Side-chain edits in a nanobody against an Ignavibacteria sorting-domain protein

The starting design was a 121-residue nanobody (VHH) directed at a T9SS type A sorting domain-containing protein from an Ignavibacteria bacterium. The target sequence may represent one domain of that protein.

Target: MSVDEHSIAASPLPTLRLLPNPATGSVRVETGGAEIATVNVVDILGKVLDVPRSGATLDTSMLPAGMYVVMARVNNAVMSAMLMICNP

Starting design: QVQLVESGGGLVQAGDSLRLSCAASGLTSSILFMGWFRQAPGREREFVASIFWSTGTTYGTDSVKGRFAISRDNAKNTMYLQMNSLKPEDTAVYYCAAFDMIDDFGLRVYWGQGTQVTVSS

Here is the predicted structure of the unmutated complex.
Amino acid sequence: MSVDEHSIAASPLPTLRLLPNPATGSVRVETGGAEIATVNVVDILGKVLDVPRSGATLDTSMLPAGMYVVMARVNNAVMSAMLMICNP
Amino acid sequence: QVQLVESGGGLVQAGDSLRLSCAASGLTSSILFMGWFRQAPGREREFVASIFWSTGTTYGTDSVKGRFAISRDNAKNTMYLQMNSLKPEDTAVYYCAAFDMIDDFGLRVYWGQGTQVTVSS
């Protein structure tokens, strides 16, 4: 993907920002205010999980401790990040 | 097709070091990151460390932080896990994995065959 990094703060291989990460009960998907169209949370087997979302916040309280991949469509672009879930 | 081959495992004593290698073939520009996972008998496979393939940024779980270091050699398409100060609880089969974005919004995970690491006290 070709991007004008001098005129727009866009990332051609964008990493989604997740706060907190690691998370224990919820995580916020940081987009700088951009609308999130869809979010997939995917486990290490490639299975899309049903994770409740309210706006930019994911309810991760039911996820076992471990590593997950969060993929989100933001402004017609797909962004991703690794999400670590820790039990308290 | 992505193929991953681990090597470097073995039997060592507590306090020893080992370096694992994961030779990758068939990687494409859609690869997001690669990582190391481990599985001890009777336990679920757990994340150890990862490296984002485009940036080289690394991340490691707290239990191995400061002892294990992940790295890569892009020219050889090889990922490494340097394991220092090994403990008996590090005993497991270690797997490398590649996380590949498919289509517009899908994810495929490729796994190696695993390499056994056994740490005796």

Residues are numbered sequentially along each chain, not by an antibody scheme. The nanobody lay across a largely hydrophobic face of the target's strands. In CDR3, F99 covered target I44, M67 and V69, M101 met M71 and V78, and L107 met V42, V69 and M71. Binder F105 rested among target T38 to N40, M71 to R73 and V78, while binder D104 formed a salt bridge with target R73. F33 in CDR1 touched target M67 and V69, and CDR2 reached L13, A81, M82 and M84. Framework residues F37, F47 and W111 added contacts around target I44, M67, M82 and M84.

All structures and outcomes here came from computational predictions assessed at the interface, not from measurement. Each candidate was built from, and compared with, the best design up to that point, called the template.

(1) With L to A at position 32, in CDR1, the candidate was predicted to bind more weakly than the template, which was retained. L32 had only grazed target S80, yet with alanine the nanobody could not be placed reliably. So light a contact did not explain the result, although leucine may have helped to shape the loop.

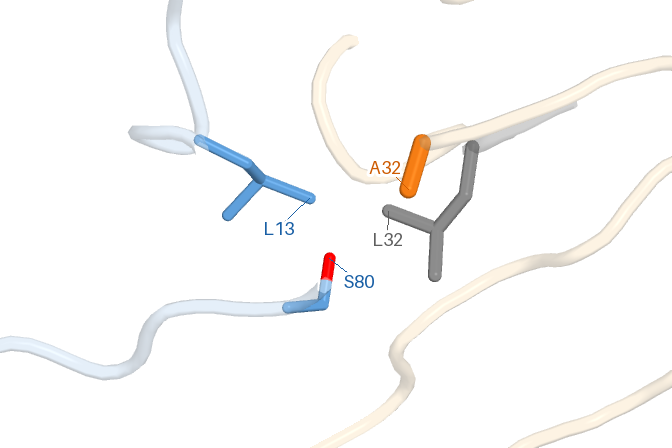
L to A at position 32 with target L13 and S80, showing the old side chain in gray, the new one in orange and target residues in blue. Dashes in these pictures mark polar contacts in a single prediction; the discussion ignores those that don't recur across predictions.

(2) Relative to the template, F to M at position 105, in CDR3, seemed to favor complex formation in the prediction. Methionine kept the ring's contacts with target T38, V39, N40, M71, A72, R73 and V78, and its backbone gained a hydrogen bond to N40. A flexible, unbranched side chain may have filled this site while letting the main chain settle against the target strand. The candidate became the template.

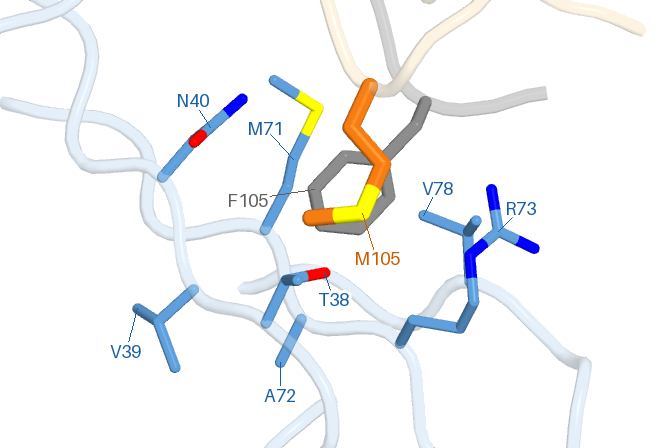
F to M at position 105 with target T38 to N40, M71 to R73 and V78.

(3) Owing to L to F at position 107, in CDR3, the modelled complex weakened greatly. Leucine had sat against target V42, V69 and M71, whereas the phenylalanine variant yielded no dependable binding geometry. The larger, rigid ring was probably a poor fit for the space among these side chains. L107 stayed.

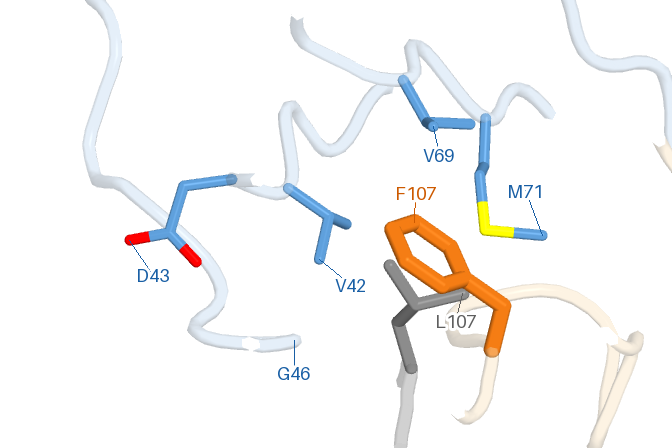
L to F at position 107 with target V42, D43, G46, V69 and M71.

(4) Versus the template, the variant with F to Y at position 33, in CDR1, was predicted to be the stronger binder. Phenylalanine had touched target M67, V69 and M82. Tyrosine kept V69 and M82, exchanged M67 for A81, and formed hydrogen bonds to S80 and the backbone of A81. The nanobody moved somewhat, and binder S50 replaced Y59 against target M82. The added hydroxyl probably let the ring reach polar partners while still covering hydrophobic surface. Y33 was carried forward.

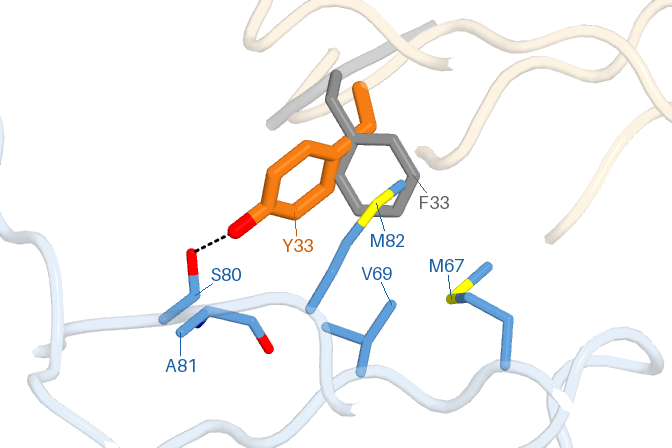
F to Y at position 33 with target M67, V69, S80, A81 and M82.

(5) Relative to the template, Y to R at position 33 was predicted to disfavor complex formation strongly. Arginine retained contact with target M82, but lost V69, A81 and the hydrogen bonds that tyrosine had made. The binding geometry changed, with binder Y59 returning to M82 in place of S50. A flexible, charged side chain apparently could not stand in for a ring on this mostly nonpolar patch. The template kept Y33.

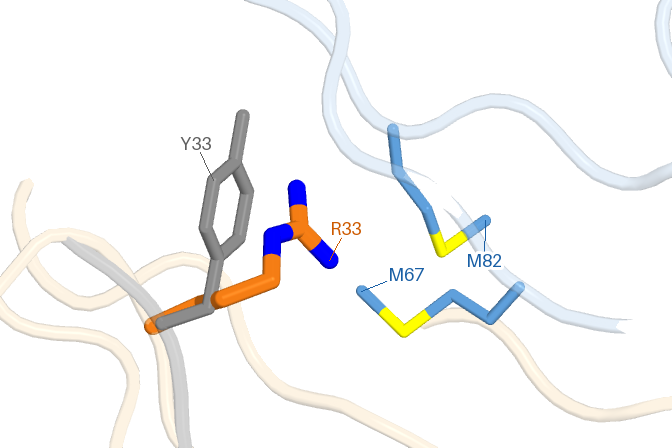
Y to R at position 33 with target M67 and M82, the old binder being laid onto the new pose.

(6) With F to L at position 99, in CDR3, the computed complex became far weaker. Phenylalanine had spanned target I44, M67, V69 and M82, whereas leucine touched only G46 in a displaced arrangement. Binder Y33 left target S80 and A81 for I44, and binder L32 met target M71. The broad ring at 99 may therefore have held the surrounding contacts in register. The edit was dropped.

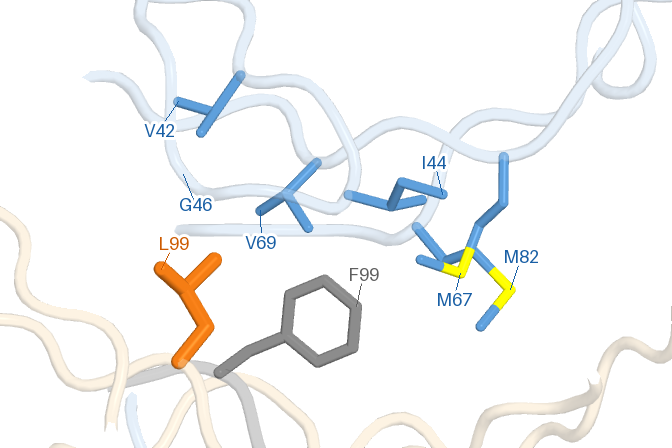
F to L at position 99 with target V42, I44, G46, M67, V69 and M82.

(7) Versus the template, the variant with M to E at position 105 was expected to be a much weaker binder. Methionine had nestled among target residues including T38, M71, A72 and V78, with a backbone hydrogen bond to N40. With glutamate, no reliable complex emerged. Burying a carboxylate there was probably costly, even with target R73 nearby. M105 remained.

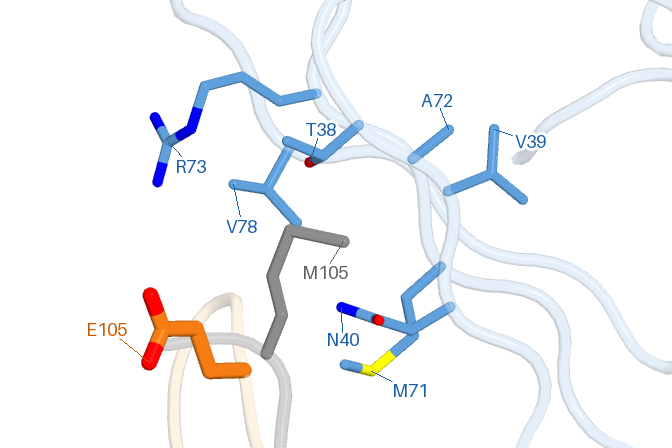
M to E at position 105 with target T38 to N40, M71 to R73 and V78.

(8) Relative to the template, S to N at position 54, in CDR2, seemed to leave predicted complex formation about unaffected. Serine had no consistent target contact in this template, and asparagine reached target P12. Touching this loop with a small polar side chain appeared to add little, and the template was unchanged.

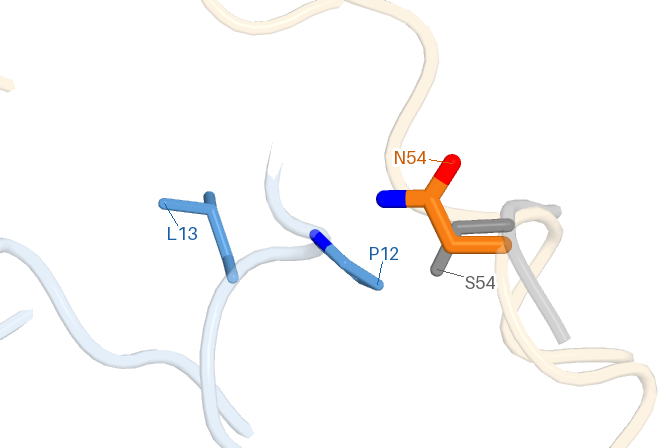
S to N at position 54 with target P12 and L13.

(9) Owing to L to I at position 107, the modelled complex strengthened. Isoleucine touched the same target residues as leucine, V42, V69 and M71, while binder M105 lost its contact with target V39. The contacts alone did not account for the gain. Branching closer to the backbone may have given a snugger fit without adding bulk. This candidate became the template.

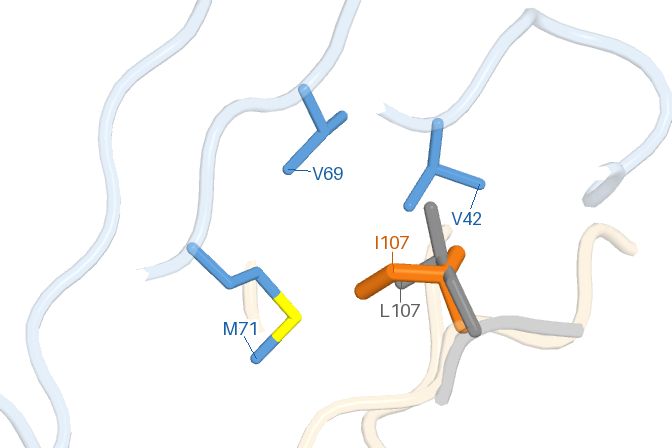
L to I at position 107 with target V42, V69 and M71.

(10) F to L at position 99, now combined with I107, gave a variant predicted to bind far more weakly than the template. Phenylalanine had rested on target I44, V69 and M82, whereas leucine only skimmed M67, V69 and M82. Binder F47 gained contact with target M82, but Y33 lost V69 and W111 lost I44. As before, the smaller side chain seemed unable to support its neighbors, and F99 was kept.

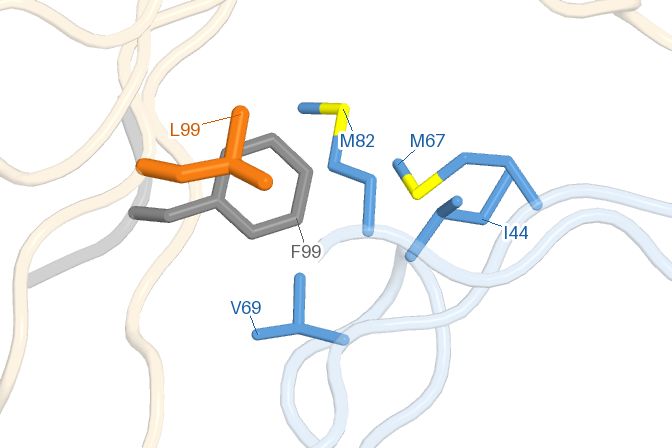
F to L at position 99 with target I44, M67, V69 and M82.

(11) Relative to the template, V to N at position 109, in CDR3, strongly disfavored complex formation in the prediction. Valine had lain against target I44, but asparagine only brushed L45. The nanobody was repositioned: its Y33 traded hydrogen bonds with target S80 for the backbone of D43 and I44, and its L32 left target L13. A polar amide was probably a poor partner for the aliphatic I44 and L45. The edit was not adopted.

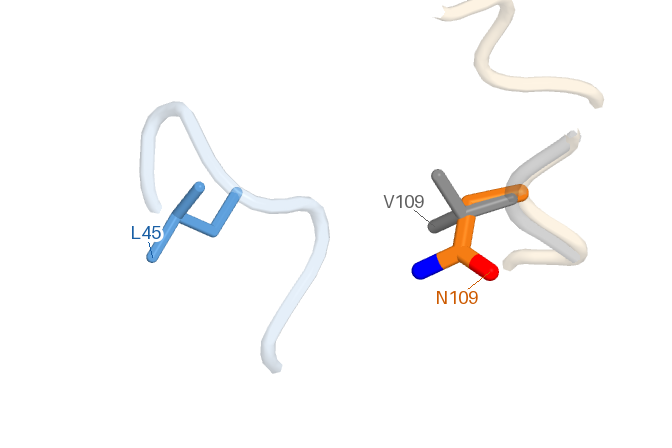
V to N at position 109 with target L45, the old binder being laid onto the new pose.

(12) With F to M at position 52, in CDR2, together with M to R at position 101, in CDR3, the modelled complex grew stronger. Residue 52 remained in faint contact with target L13 and T15. R101 touched target L13 and M71 as methionine had, presumably through the aliphatic part of its side chain. The unchanged contacts offered no explanation, and neither edit could be credited alone. Both were carried forward.

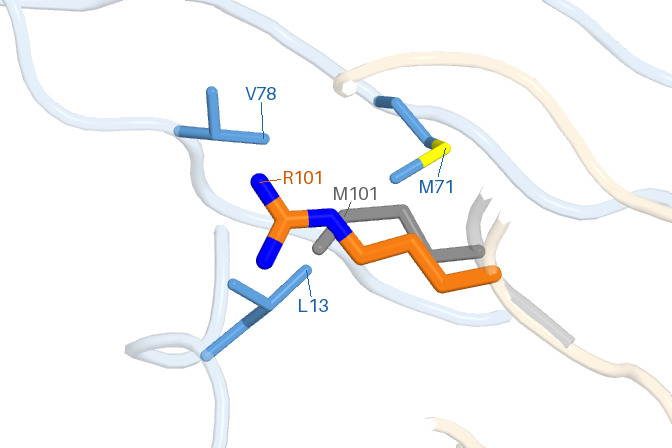
M to R at position 101 with target L13, M71 and V78.

(13) Versus the template, the variant with G to Y at position 106, in CDR3, was predicted to be about as good a binder. Glycine had lightly touched target M71, and tyrosine extended to target V48. There was apparently room for a ring, but its new contact brought no net benefit. G106 was retained.

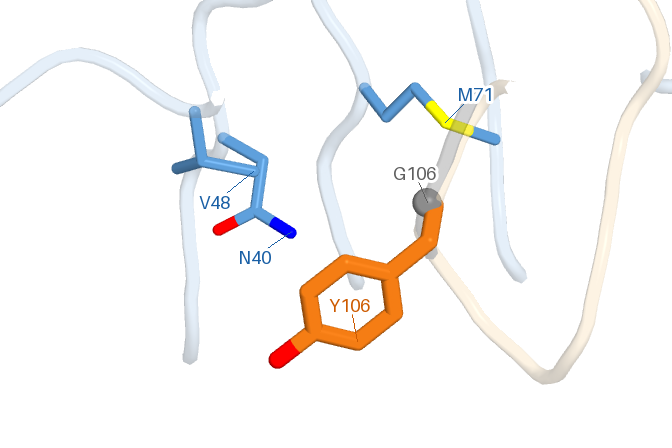
G to Y at position 106 with target N40, V48 and M71.

(14) Relative to the template, F to G at position 99 was computed to disfavor complex formation heavily. The ring's contacts with target I44, M67 and V69 vanished, and glycine made no lasting ones. Binder Y33 also lost its hold on target S80 and A81. New contacts from binder L32 to target M71 and from binder M105 to target V39 did not compensate. This agreed with the leucine variants in suggesting that the site needed a large hydrophobic side chain. F99 stayed.

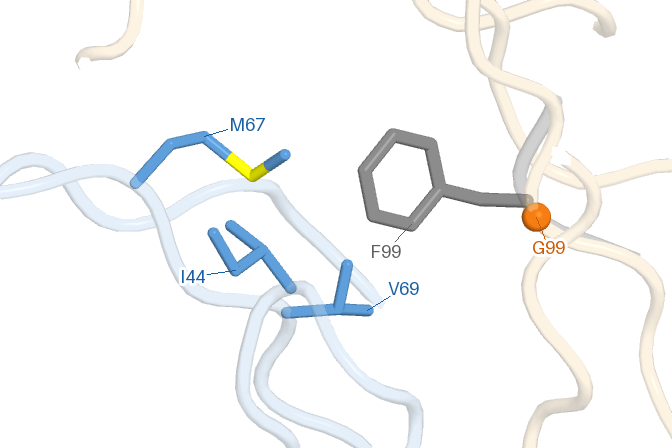
F to G at position 99 with target I44, M67 and V69.

(15) After R to Q at position 101, the modelled complex stayed about as strong as before. Glutamine touched target L13 and M71 just as arginine had. The positive charge thus seemed dispensable, and a long side chain with a neutral polar tip served equally well. The template kept R101.

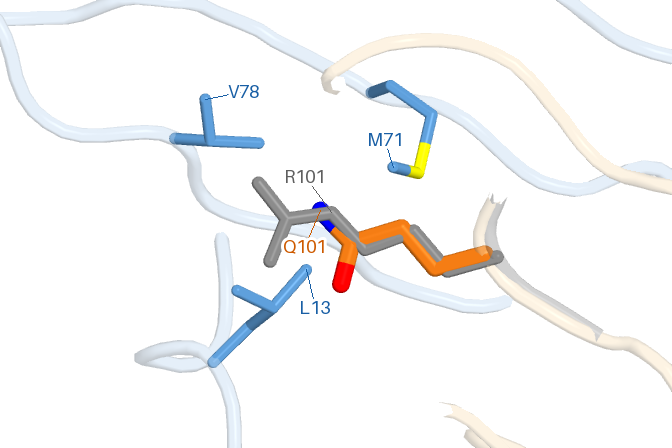
R to Q at position 101 with target L13, M71 and V78.

(16) Versus the template, the variant with G to I at position 106 was expected to bind about equally well. Isoleucine, like glycine, made only marginal contact with target M71, and binder M105 regained target V39. Together with the tyrosine variant, this suggested that side chains at 106 lay mostly outside the interface core. The edit was not taken up.

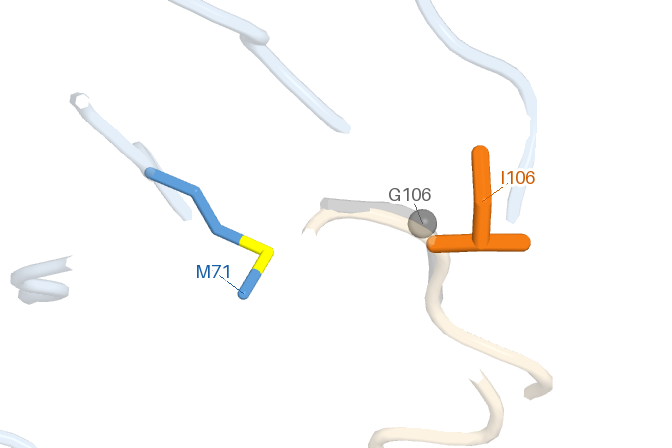
G to I at position 106 with target M71.

(17) Relative to the template, S to P at position 54 left predicted complex formation essentially unaffected. Serine touched target P12 in this template, and proline did the same. The loop apparently tolerated the stiffer backbone and the loss of the hydroxyl without gaining from either. S54 was retained.

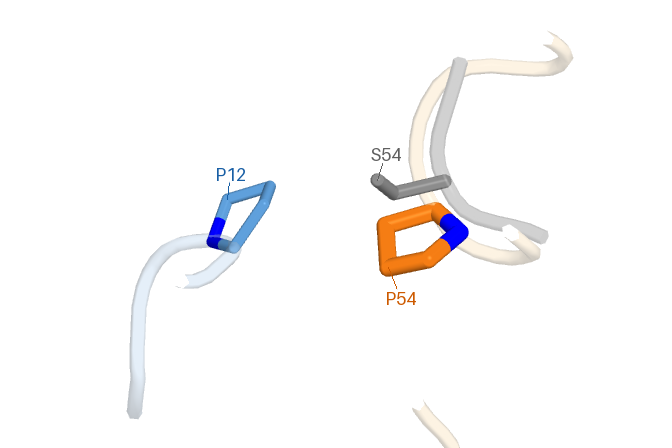
S to P at position 54 with target P12.

The best design overall was candidate 12, which carried Y33, M52, R101, M105 and I107. It was predicted to bind far better than the starting design, and its interface was modelled with confidence.

Final design: QVQLVESGGGLVQAGDSLRLSCAASGLTSSILYMGWFRQAPGREREFVASIMWSTGTTYGTDSVKGRFAISRDNAKNTMYLQMNSLKPEDTAVYYCAAFDRIDDMGIRVYWGQGTQVTVSS

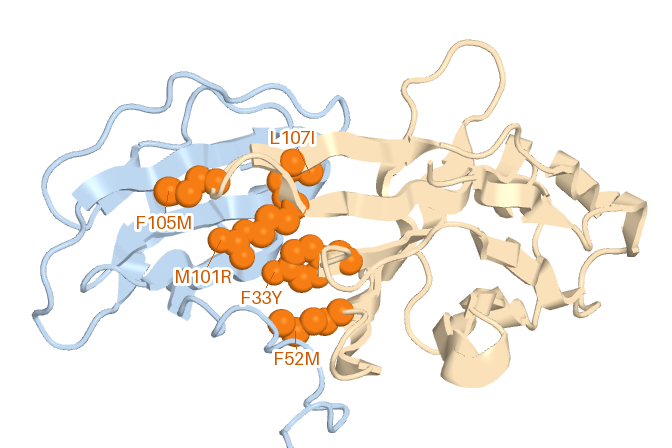
The whole final complex, with the target in pale blue, the binder in pale orange and the side chains that differ from the start as orange spheres.

Overall, the predictions favored close hydrophobic coverage of target V42, I44, M67, V69 and M71, with polar contacts at the margins. On the binder, they favored a phenylalanine ring at 99, a compact branched side chain at 107, preferably isoleucine, and nonpolar valine at 109 beside target I44. Tyrosine was preferred at 33, where it hydrogen-bonded to target S80 and the A81 backbone, and methionine at 105, with its backbone bonded to target N40. The salt bridge from binder D104 to target R73 and the framework contacts of F37, F47 and W111 were present in the final model but were not tested by edits. Positions 54 and 106 tolerated the alternatives tried, and 101 accepted arginine or glutamine. The predictions argued against shrinking 32 or 99, placing an aromatic ring at 107, introducing charge at 33 or 105, and making 109 polar.